# Side-chain swaps in a minibinder against a Streptomyces serine/threonine protein kinase

Target sequence, possibly one domain of the kinase: MLSAAPATASPAPGFLAPDQLPPHASSPWRAGDVTDGLPDPEPFCMDGALPDEPGGTHHRVYGTEYDTGAVQVTVVSRTPEAAGELAARLERRAAGCAADWQAENPDGTADGQDYGTVDAGDSAHVYGVHTAPPESEHGVSLFGIAREGSTVTLVRWAQMGTLDDAPVDAFRGTTATAVHNLRH

Starting binder, 68 residues: GIHMKLRLKSADGRLLVIAAYEIEDGFLVNVQVFDPDGELLSEEYEIVDDEEELKALIYRKAEEFRES

Folding the sequences together gives this model.
């Protein structure tokens, strides 16, 4: 078998570089290595929605020094149709995240926003979620969900705060870059 | 990949999850608290430079969790 090209997974699609995340005023972003499989824990509101395709699922984690983190998960599906179904499922999860959280936390508050499509790839869409448990700190997330061919990418950006604190315009740019990087 | 994961449960059923990931020149630490039903109540990110700082951070977050 010395002469056989490995039947191992294809090189992972390109991932966001740290400087392609929304700029943080006080800290550069730092990133881990692109890693096989799903992140553990799975991204907020996406538990069980992401397949762990052998050789086709990868992730990268990112952080700043000041309570801001991100994760990108990329799934190479068997077909463009399967990728389309996955993207739609992730979008339903993001769109329903605040309501689902609120249903389980009636004493808290939650707010969801649909920030619309991003003109990149075959599809790209941005959502925001704010959660406020009683007597606890607020959390804010932005989700970028995009597809190019058979490949789906999900980017979650998160910190303490509210949607007013979230860098939506920059994150729309990050989402576009994430899908453009898939073509690498 | 993930370097370390710690789970602690409080007497009132809340769950602290600390996950540490290797990154360039350090560790990215994600600290999450969940309610007894598994819903995320709070989330923090922090970067530490080495294993000694990681241990100190974990100890501090565990202590804060027990006091809340």
């Amino acid at each position: 078998m010395l002469s056989a090209a490995p039947a191992t997974a294809s090189p992972a699609p390109g991932f966001l570089a740290p400087d392609q995340l929304p700029p943080h005023a006080s800290s550069p972003w730092r990133a881990g290595d692109v890693t096989d499989g799903l992140p553990d824990p799975e991204p907020f509101c996406m538990d069980g929605a992401l397949p762990d395709e052998p050789g086709g699922t990868h992730h990268r984690v990112y952080g700043t020094e000041y309570d801001t983190g991100a994760v990108q998960v990329t799934v190479v599906s068997r077909t463009p149709e399967a990728a389309g179904e996955l993207a739609a499922r992730l979008e339903r999860r993001a769109a329903g995240c605040a309501a689902d959280w609120q249903a389980e936390n009636p004493d808290g508050t939650a707010d969801g926003q649909d920030y619309g499509t991003v003109d990149a790839g075959d599809s790209a869409h941005v959502y925001g979620v704010h959660t406020a448990p009683p007597e606890s700190e607020h959390g804010v997330s932005l989700f970028g969900i995009a597809r190019e061919g058979s490949t789906v990418t999900l980017v979650r950006w998160a910190q303490m705060g509210t949607l007013d604190d979230a860098p939506v315009d920059a994150f729309r740019g990050t989402t576009a870059t994430a899908v453009h990087n898939l073509r690498h | 990949g993930i370097h370390m994961k710690l789970r602690l449960k409080s007497a009132d059923g809340r769950l602290l999850v600390i996950a540490a990931y290797e990154i360039e020149d350090g560790f990215l630490v994600n600290v999450q608290v969940f309610d007894p039903d598994g819903e995320l109540l709070s989330e923090e990110y922090e970067i530490v430079d080495d294993e000694e700082e990681l241990k100190a951070l974990i100890y501090r977050k565990a202590e804060e969790f027990r006091e809340s």

The site spans several strands of the target and the loops around them. The binder's fourth strand ran alongside the target's Asp67, Thr68 and Gly69, while its second and third strands faced Val61 to Gly63. Other target contacts included Arg30 to Gly32, Asp40, Arg156, and the helical residues Trp101 and Glu104.

All structures and binding outcomes here came from computational prediction, not from measurement. Each variant was compared with the working design, meaning the best one up to that point.

## 1. I47V

The predicted effect of I47V was strongly negative. The binder's Ile47, on the fourth strand, had rested against the target's Arg30, Gly63 and Thr64, and with valine no reliable binding arrangement emerged. Valine keeps the branching that suits a strand but is one carbon shorter, which suggests that this patch needs the reach of isoleucine. The starting binder remained the working design.

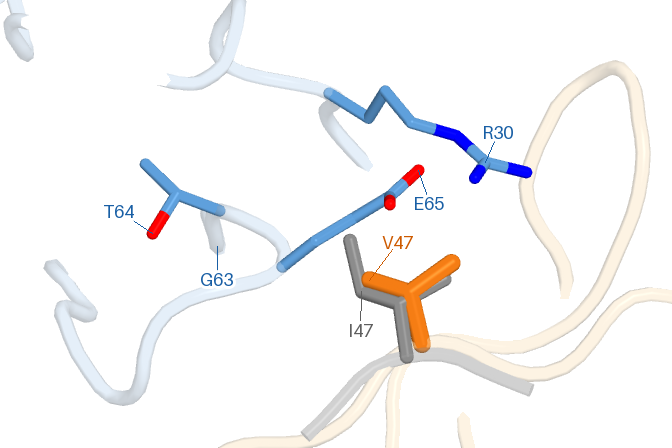
The I47V swap beside target Arg30, Gly63, Thr64 and Glu65, with the old side chain gray, the new one orange and target residues blue. Only one of the repeated predictions is pictured each time, with dashes for its possible hydrogen bonds; the description keeps to bonds found in a majority of the models.

## 2. G1Q, E43Y and D49Y

Together, G1Q, E43Y and D49Y had a large negative effect on predicted binding, and none was kept. The binder's Glu43, on the fourth strand, had formed a salt bridge with the target's Arg156, as had loop residue Asp49 with the target's Arg30. Gly1 had bonded through its backbone to the target's Thr35.

The variant could not be placed with confidence. Neutral tyrosines cannot replace those charge pairs, a plausible cause, although no swap can be singled out.

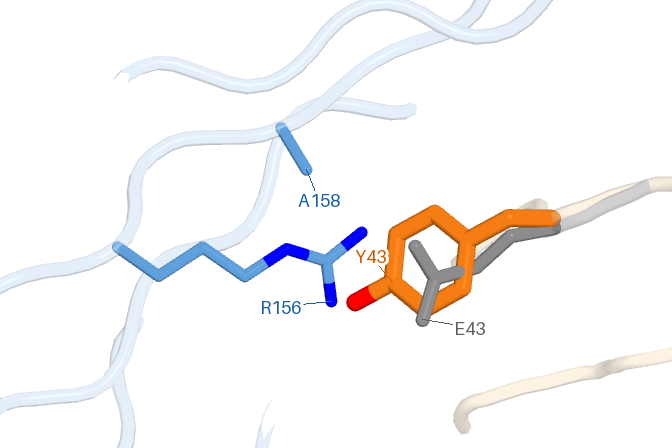
E43Y near target Arg156 and Ala158, with the variant laid onto the earlier design's pose.

## 3. I23S, D35Q and E44Y

For I23S, D35Q and E44Y, the predicted effect was sharply negative, so the working design stood. Ile23, in a binder loop, had covered the target's Arg30, Ala31 and Gly32. The binder's Asp35 had only grazed the target's Glu104 and Asn105, and Glu44 had only grazed its Asp67.

No dependable pose remained. Small, polar serine offers much less packing surface than isoleucine, making I23S a reasonable suspect, but the other swaps may have contributed.

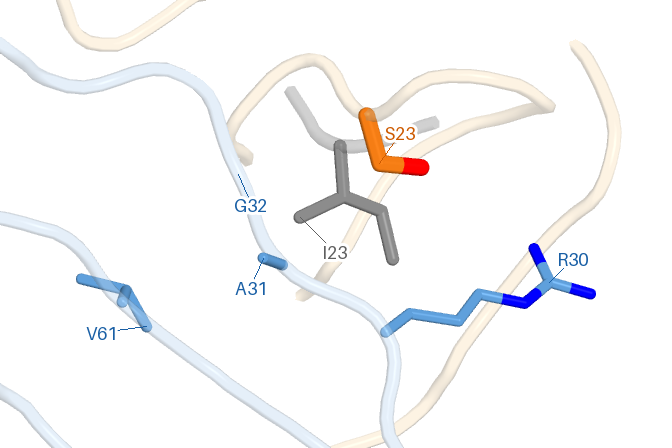
I23S with target Arg30, Ala31, Gly32 and Val61.

## 4. I2H, E39H and I47S

Combining I2H, E39H and I47S produced a strongly negative predicted effect, and the variant was dropped. The binder's Ile2, on the first strand, had been at the fringe of the target's Asp40, while loop residue Glu39 had leaned on the target's Trp101 and Glu104. The variant's placement was uncertain. Serine at 47 removed even more hydrocarbon than valine had, which could account for the result without either histidine being harmful.

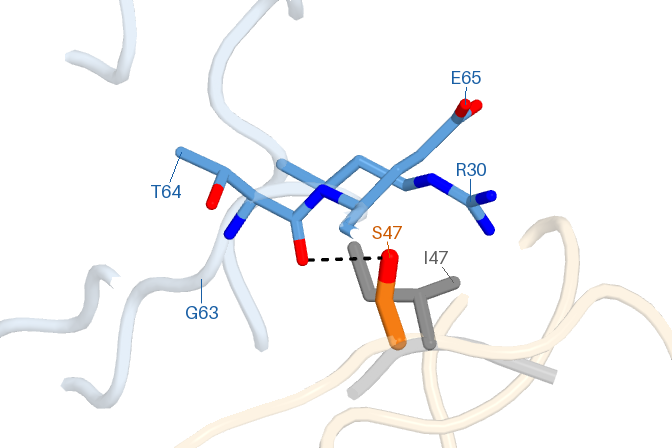
I47S among target Arg30, Gly63, Thr64 and Glu65.

## 5. I2A, Y21F and Y45F

The predicted effect of I2A, Y21F and Y45F was heavily negative, and all were set aside. The binder's Tyr21, on the second strand, had touched the target's Val61 and hydrogen-bonded to the backbone of its Asp40. Tyr45 had lain across the target's Asp67, Thr68, Gly69 and Ala158, bonding to Asp67 through its own backbone.

No convincing complex was found. Phenylalanine keeps the ring but lacks the hydroxyl, so it could not make Tyr21's side-chain bond, whereas Tyr45's bonds did not use that group. This points tentatively to position 21, though I2A could also have mattered.

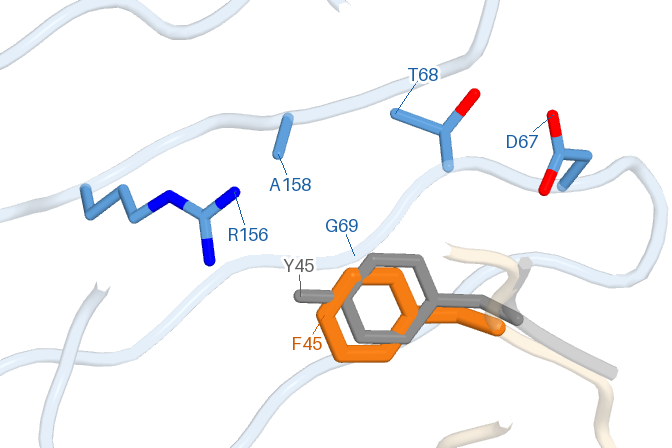
Y45F near target Asp67, Thr68, Gly69, Arg156 and Ala158, with the variant laid onto the earlier design's pose.

## 6. N30Y

With N30Y, the predicted effect was essentially neutral. The binder's Asn30, on the third strand, had made no consistent contact with the target. Tyrosine reached the target's Val61 and hydrogen-bonded to the backbone of its Ala70. There was evidently room for a ring, but the contacts do not explain why filling it brought no benefit. The working design kept asparagine.

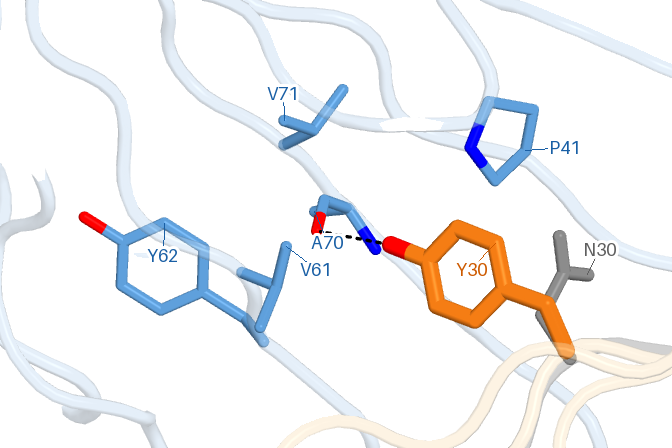
N30Y with target Pro41, Val61, Tyr62, Ala70 and Val71.

## 7. D25Y, L41R and I47L

D25Y, L41R and I47L were strongly negative in their combined predicted effect and were not adopted. The binder's loop residue Asp25 had brushed the target's Arg30, and Leu41, on the fourth strand, had sat against the target's Pro133.

The variant had no trustworthy pose. Arginine brought a charge to a nonpolar contact, and leucine at 47 kept isoleucine's volume but moved its branch point. Either could have spoiled the fit, as could the new tyrosine.

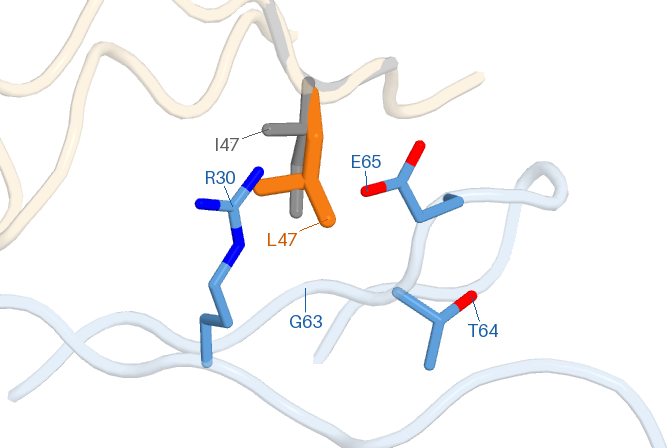
I47L near target Arg30, Gly63, Thr64 and Glu65, with the variant laid onto the earlier design's pose.

## 8. I47S

On its own, I47S had a large negative predicted effect. Ile47's packing against the target's Arg30, Gly63 and Thr64 gave way to a complex that could not be modelled reliably. Serine was therefore sufficient to cause a loss like that in variant 4, whose histidines remain unjudged. Both smaller residues tried here had fared badly, supporting the inference that the patch needs a full nonpolar side chain. Isoleucine stayed.

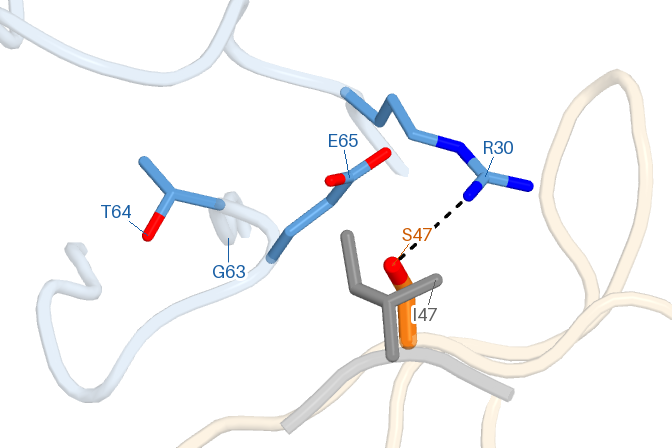
The lone I47S swap with target Arg30, Gly63, Thr64 and Glu65.

## 9. I2F, L28F and E43M

The set I2F, L28F and E43M gave a steeply negative predicted effect and was discarded. The binder's Leu28, on the third strand, had fitted against the target's Val61, Tyr62 and Gly63, while Ile2 was marginal to the interface.

No clear binding position emerged. A rigid ring at 28 may have crowded the target strand, and methionine, though similar to glutamate in length, has no charge to pair with the target's Arg156. These possibilities could not be separated.

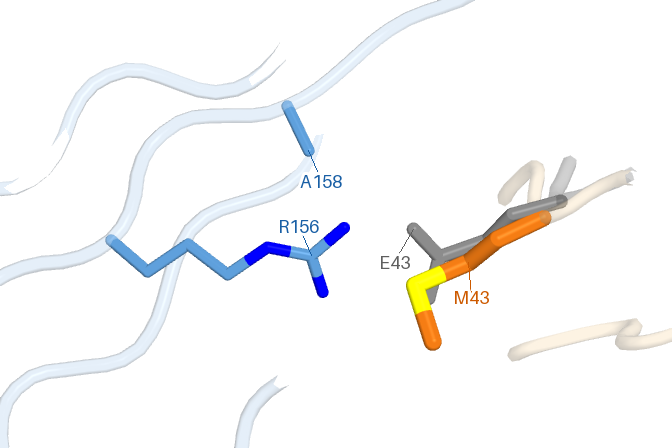
E43M near target Arg156 and Ala158, with the variant laid onto the earlier design's pose.

## 10. Y21W, I23F and Q32A

Y21W, I23F and Q32A had a plainly negative predicted effect, leaving the working design unchanged. The binder's Gln32, on the third strand, had only skimmed the target's Pro41. The other swaps enlarged established contacts, Tyr21 by the target's Asp40 and Val61, and Ile23 along its Arg30 to Gly32. The resulting pose was unreliable, perhaps because bulkier rings did not fit or because the tyrosine hydroxyl was gone.

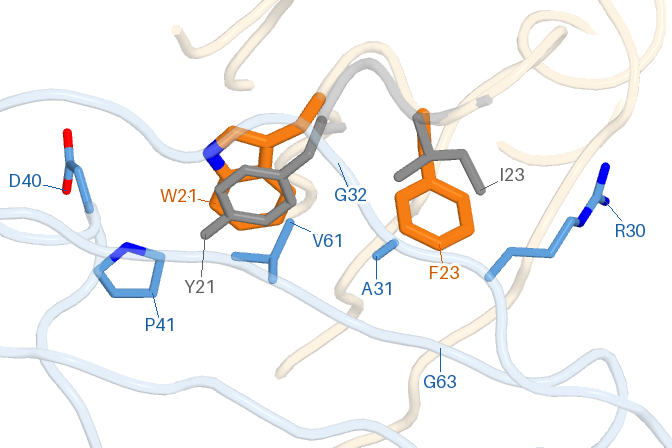
Y21W and I23F near target Arg30 to Gly32, Asp40, Pro41, Val61 and Gly63, with the variant laid onto the earlier design's pose.

## 11. A19V, E39R and E43R

For A19V, E39R and E43R, the predicted effect was strongly negative, and none went forward. The binder's Ala19, on the second strand, had lightly touched the target's Asp40 and Pro41. Both glutamate swaps reversed a charge, at 39 beside the target's Glu104 and at 43 opposite its Arg156.

The complex could not be predicted with confidence. Turning the salt bridge at 43 into a meeting of like charges is a likely contributor. Every variant lacking Glu43 had done poorly, though each carried other swaps.

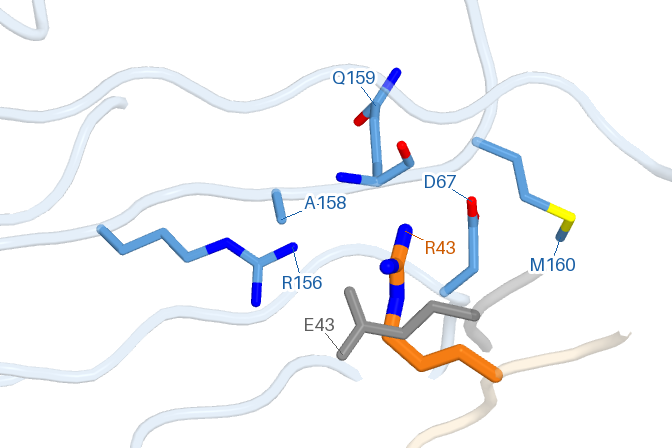
E43R with target Asp67, Arg156, Ala158, Gln159 and Met160.

## 12. L28S and I47Y

The pair L28S and I47Y was clearly negative in its predicted effect and was not retained. The binder's Leu28 and Ile47 had together covered the target's Val61 to Thr64, with Ile47 also reaching Arg30. The variant adopted a different pose, in which neither new residue held a consistent target contact. Shrinking one side chain while enlarging the other probably disrupted the surface matching that stretch.

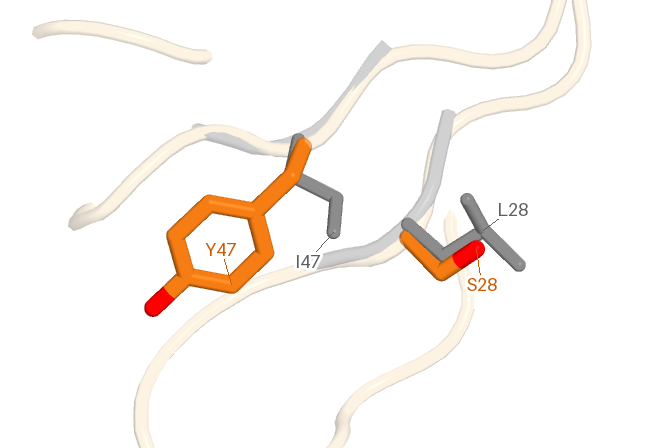
I47Y and L28S, with the old binder laid onto the new pose and no target residue close enough to be drawn.

## 13. I2F and Y45F

The predicted effect of I2F with Y45F was clearly positive, and this variant became the working design. The binder's Phe2 only grazed the target's Asp40, as isoleucine had. Phe45 kept the packing on the target's Asp67, Thr68, Gly69 and Ala158 and a backbone hydrogen bond to Asp67, although the backbone-to-backbone bond was no longer seen.

The ring thus appeared sufficient without the hydroxyl. The contacts do not explain the gain, and neither swap can claim it alone. Each had appeared in a poor variant, Y45F in 5 and I2F in 9, so a combination's failure did not rule out its members.

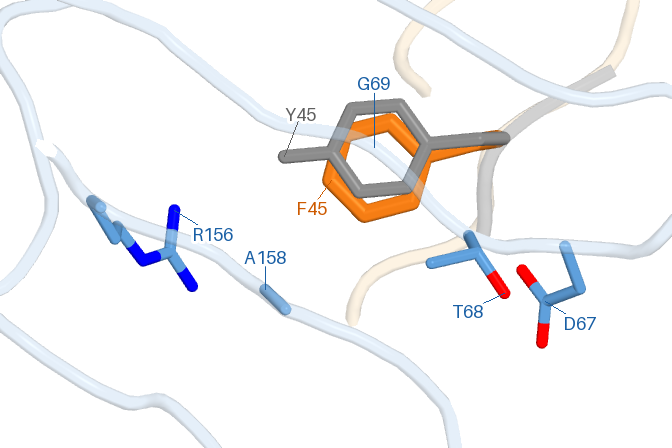
Y45F against target Asp67, Thr68, Gly69, Arg156 and Ala158.

## 14. E39S

E39S had a large positive predicted effect and joined the working design. The binder's Glu39 had pressed against the target's Trp101 and Glu104. Serine gave up that packing and hydrogen-bonded to the target's Asn105, while the binder's Leu41 gained a backbone hydrogen bond to the target's Ser136.

A small, neutral side chain may have eased repulsion from Glu104 and let the loop settle. Histidine and arginine had also removed the negative charge, but both are bulkier and came with other suspect swaps, so the roles of size and charge remained unresolved.

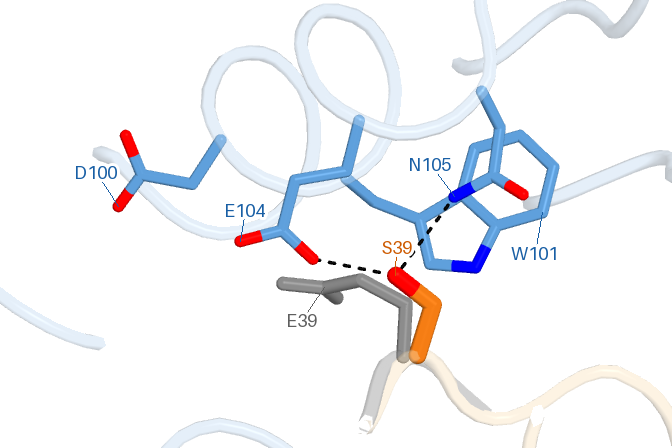
E39S with target Asp100, Trp101, Glu104 and Asn105.

## 15. H3F, K5E and A19Q

Together, H3F, K5E and A19Q had a plainly positive predicted effect, and all were carried forward. On the binder's first strand, His3 had been hydrogen-bonding to the backbone of the target's Asp40, and Lys5 had formed a salt bridge with that residue. Phe3 made no lasting target contact, and Glu5 only brushed Asp40.

Other binder residues took over. Gln19, longer and more polar than alanine, bonded to the Asp40 backbone, and the unchanged Arg7 gained both a salt bridge and a bond to that backbone. Tyr21 picked up a hydrogen bond to the target's His59. Meanwhile, Ile23 lost the target's Gly32, and the binder's Glu24 lost its backbone bonds to Arg30 and Ala31. The rearrangement around Asp40 may have outweighed these losses, but credit cannot be assigned to one swap.

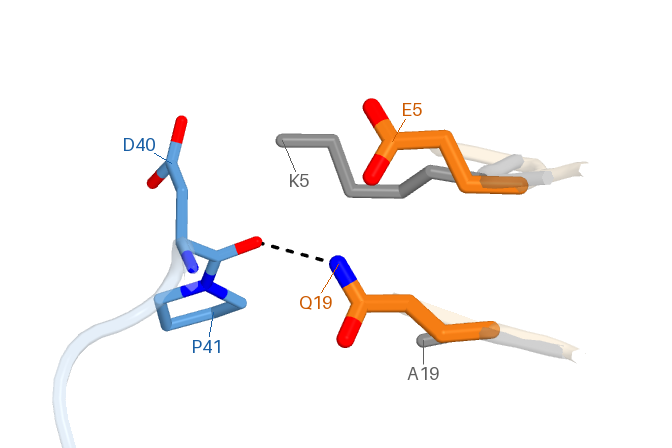
A19Q and K5E with target Asp40 and Pro41.

## The final design and what the target wants

Variant 15 was the best overall, carrying I2F, H3F, K5E, A19Q, E39S and Y45F. Its predicted binding was far better than the starting binder's, and its interface was modelled with confidence.

Final sequence: GFFMELRLKSADGRLLVIQAYEIEDGFLVNVQVFDPDGSLLSEEFEIVDDEEELKALIYRKAEEFRES

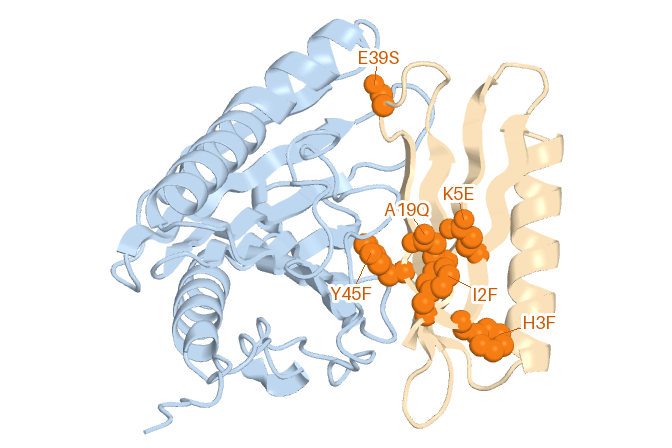
The whole final complex, with the target pale blue, the binder pale orange and side chains that differ from the start as orange spheres.

The predictions favor a nonpolar centre: binder Ile47 against target Arg30, Thr64 and Glu65, Leu28 over target Val61 to Gly63, and an aromatic ring at 45 across target Asp67 to Gly69 and Ala158. Further packing came from binder Ile23 on target Arg30, Val17 and Phe34 on Pro41, Leu40 on Phe44, and Leu41 on Pro133.

Around that centre, they favor matched polar partners: binder Glu43 for target Arg156, Arg7 and Gln19 for Asp40, Tyr21 for His59, and a small, neutral serine at 39 for Asn105.

The clearest things to avoid, by these predictions, are a smaller residue at binder position 47 and a glutamate at 39, both supported by single swaps. Evidence from combinations also cautions against removing the charge at 43 or reshaping 21, 23 and 28. Extra contacts alone, as tyrosine at 30 showed, need not improve predicted binding.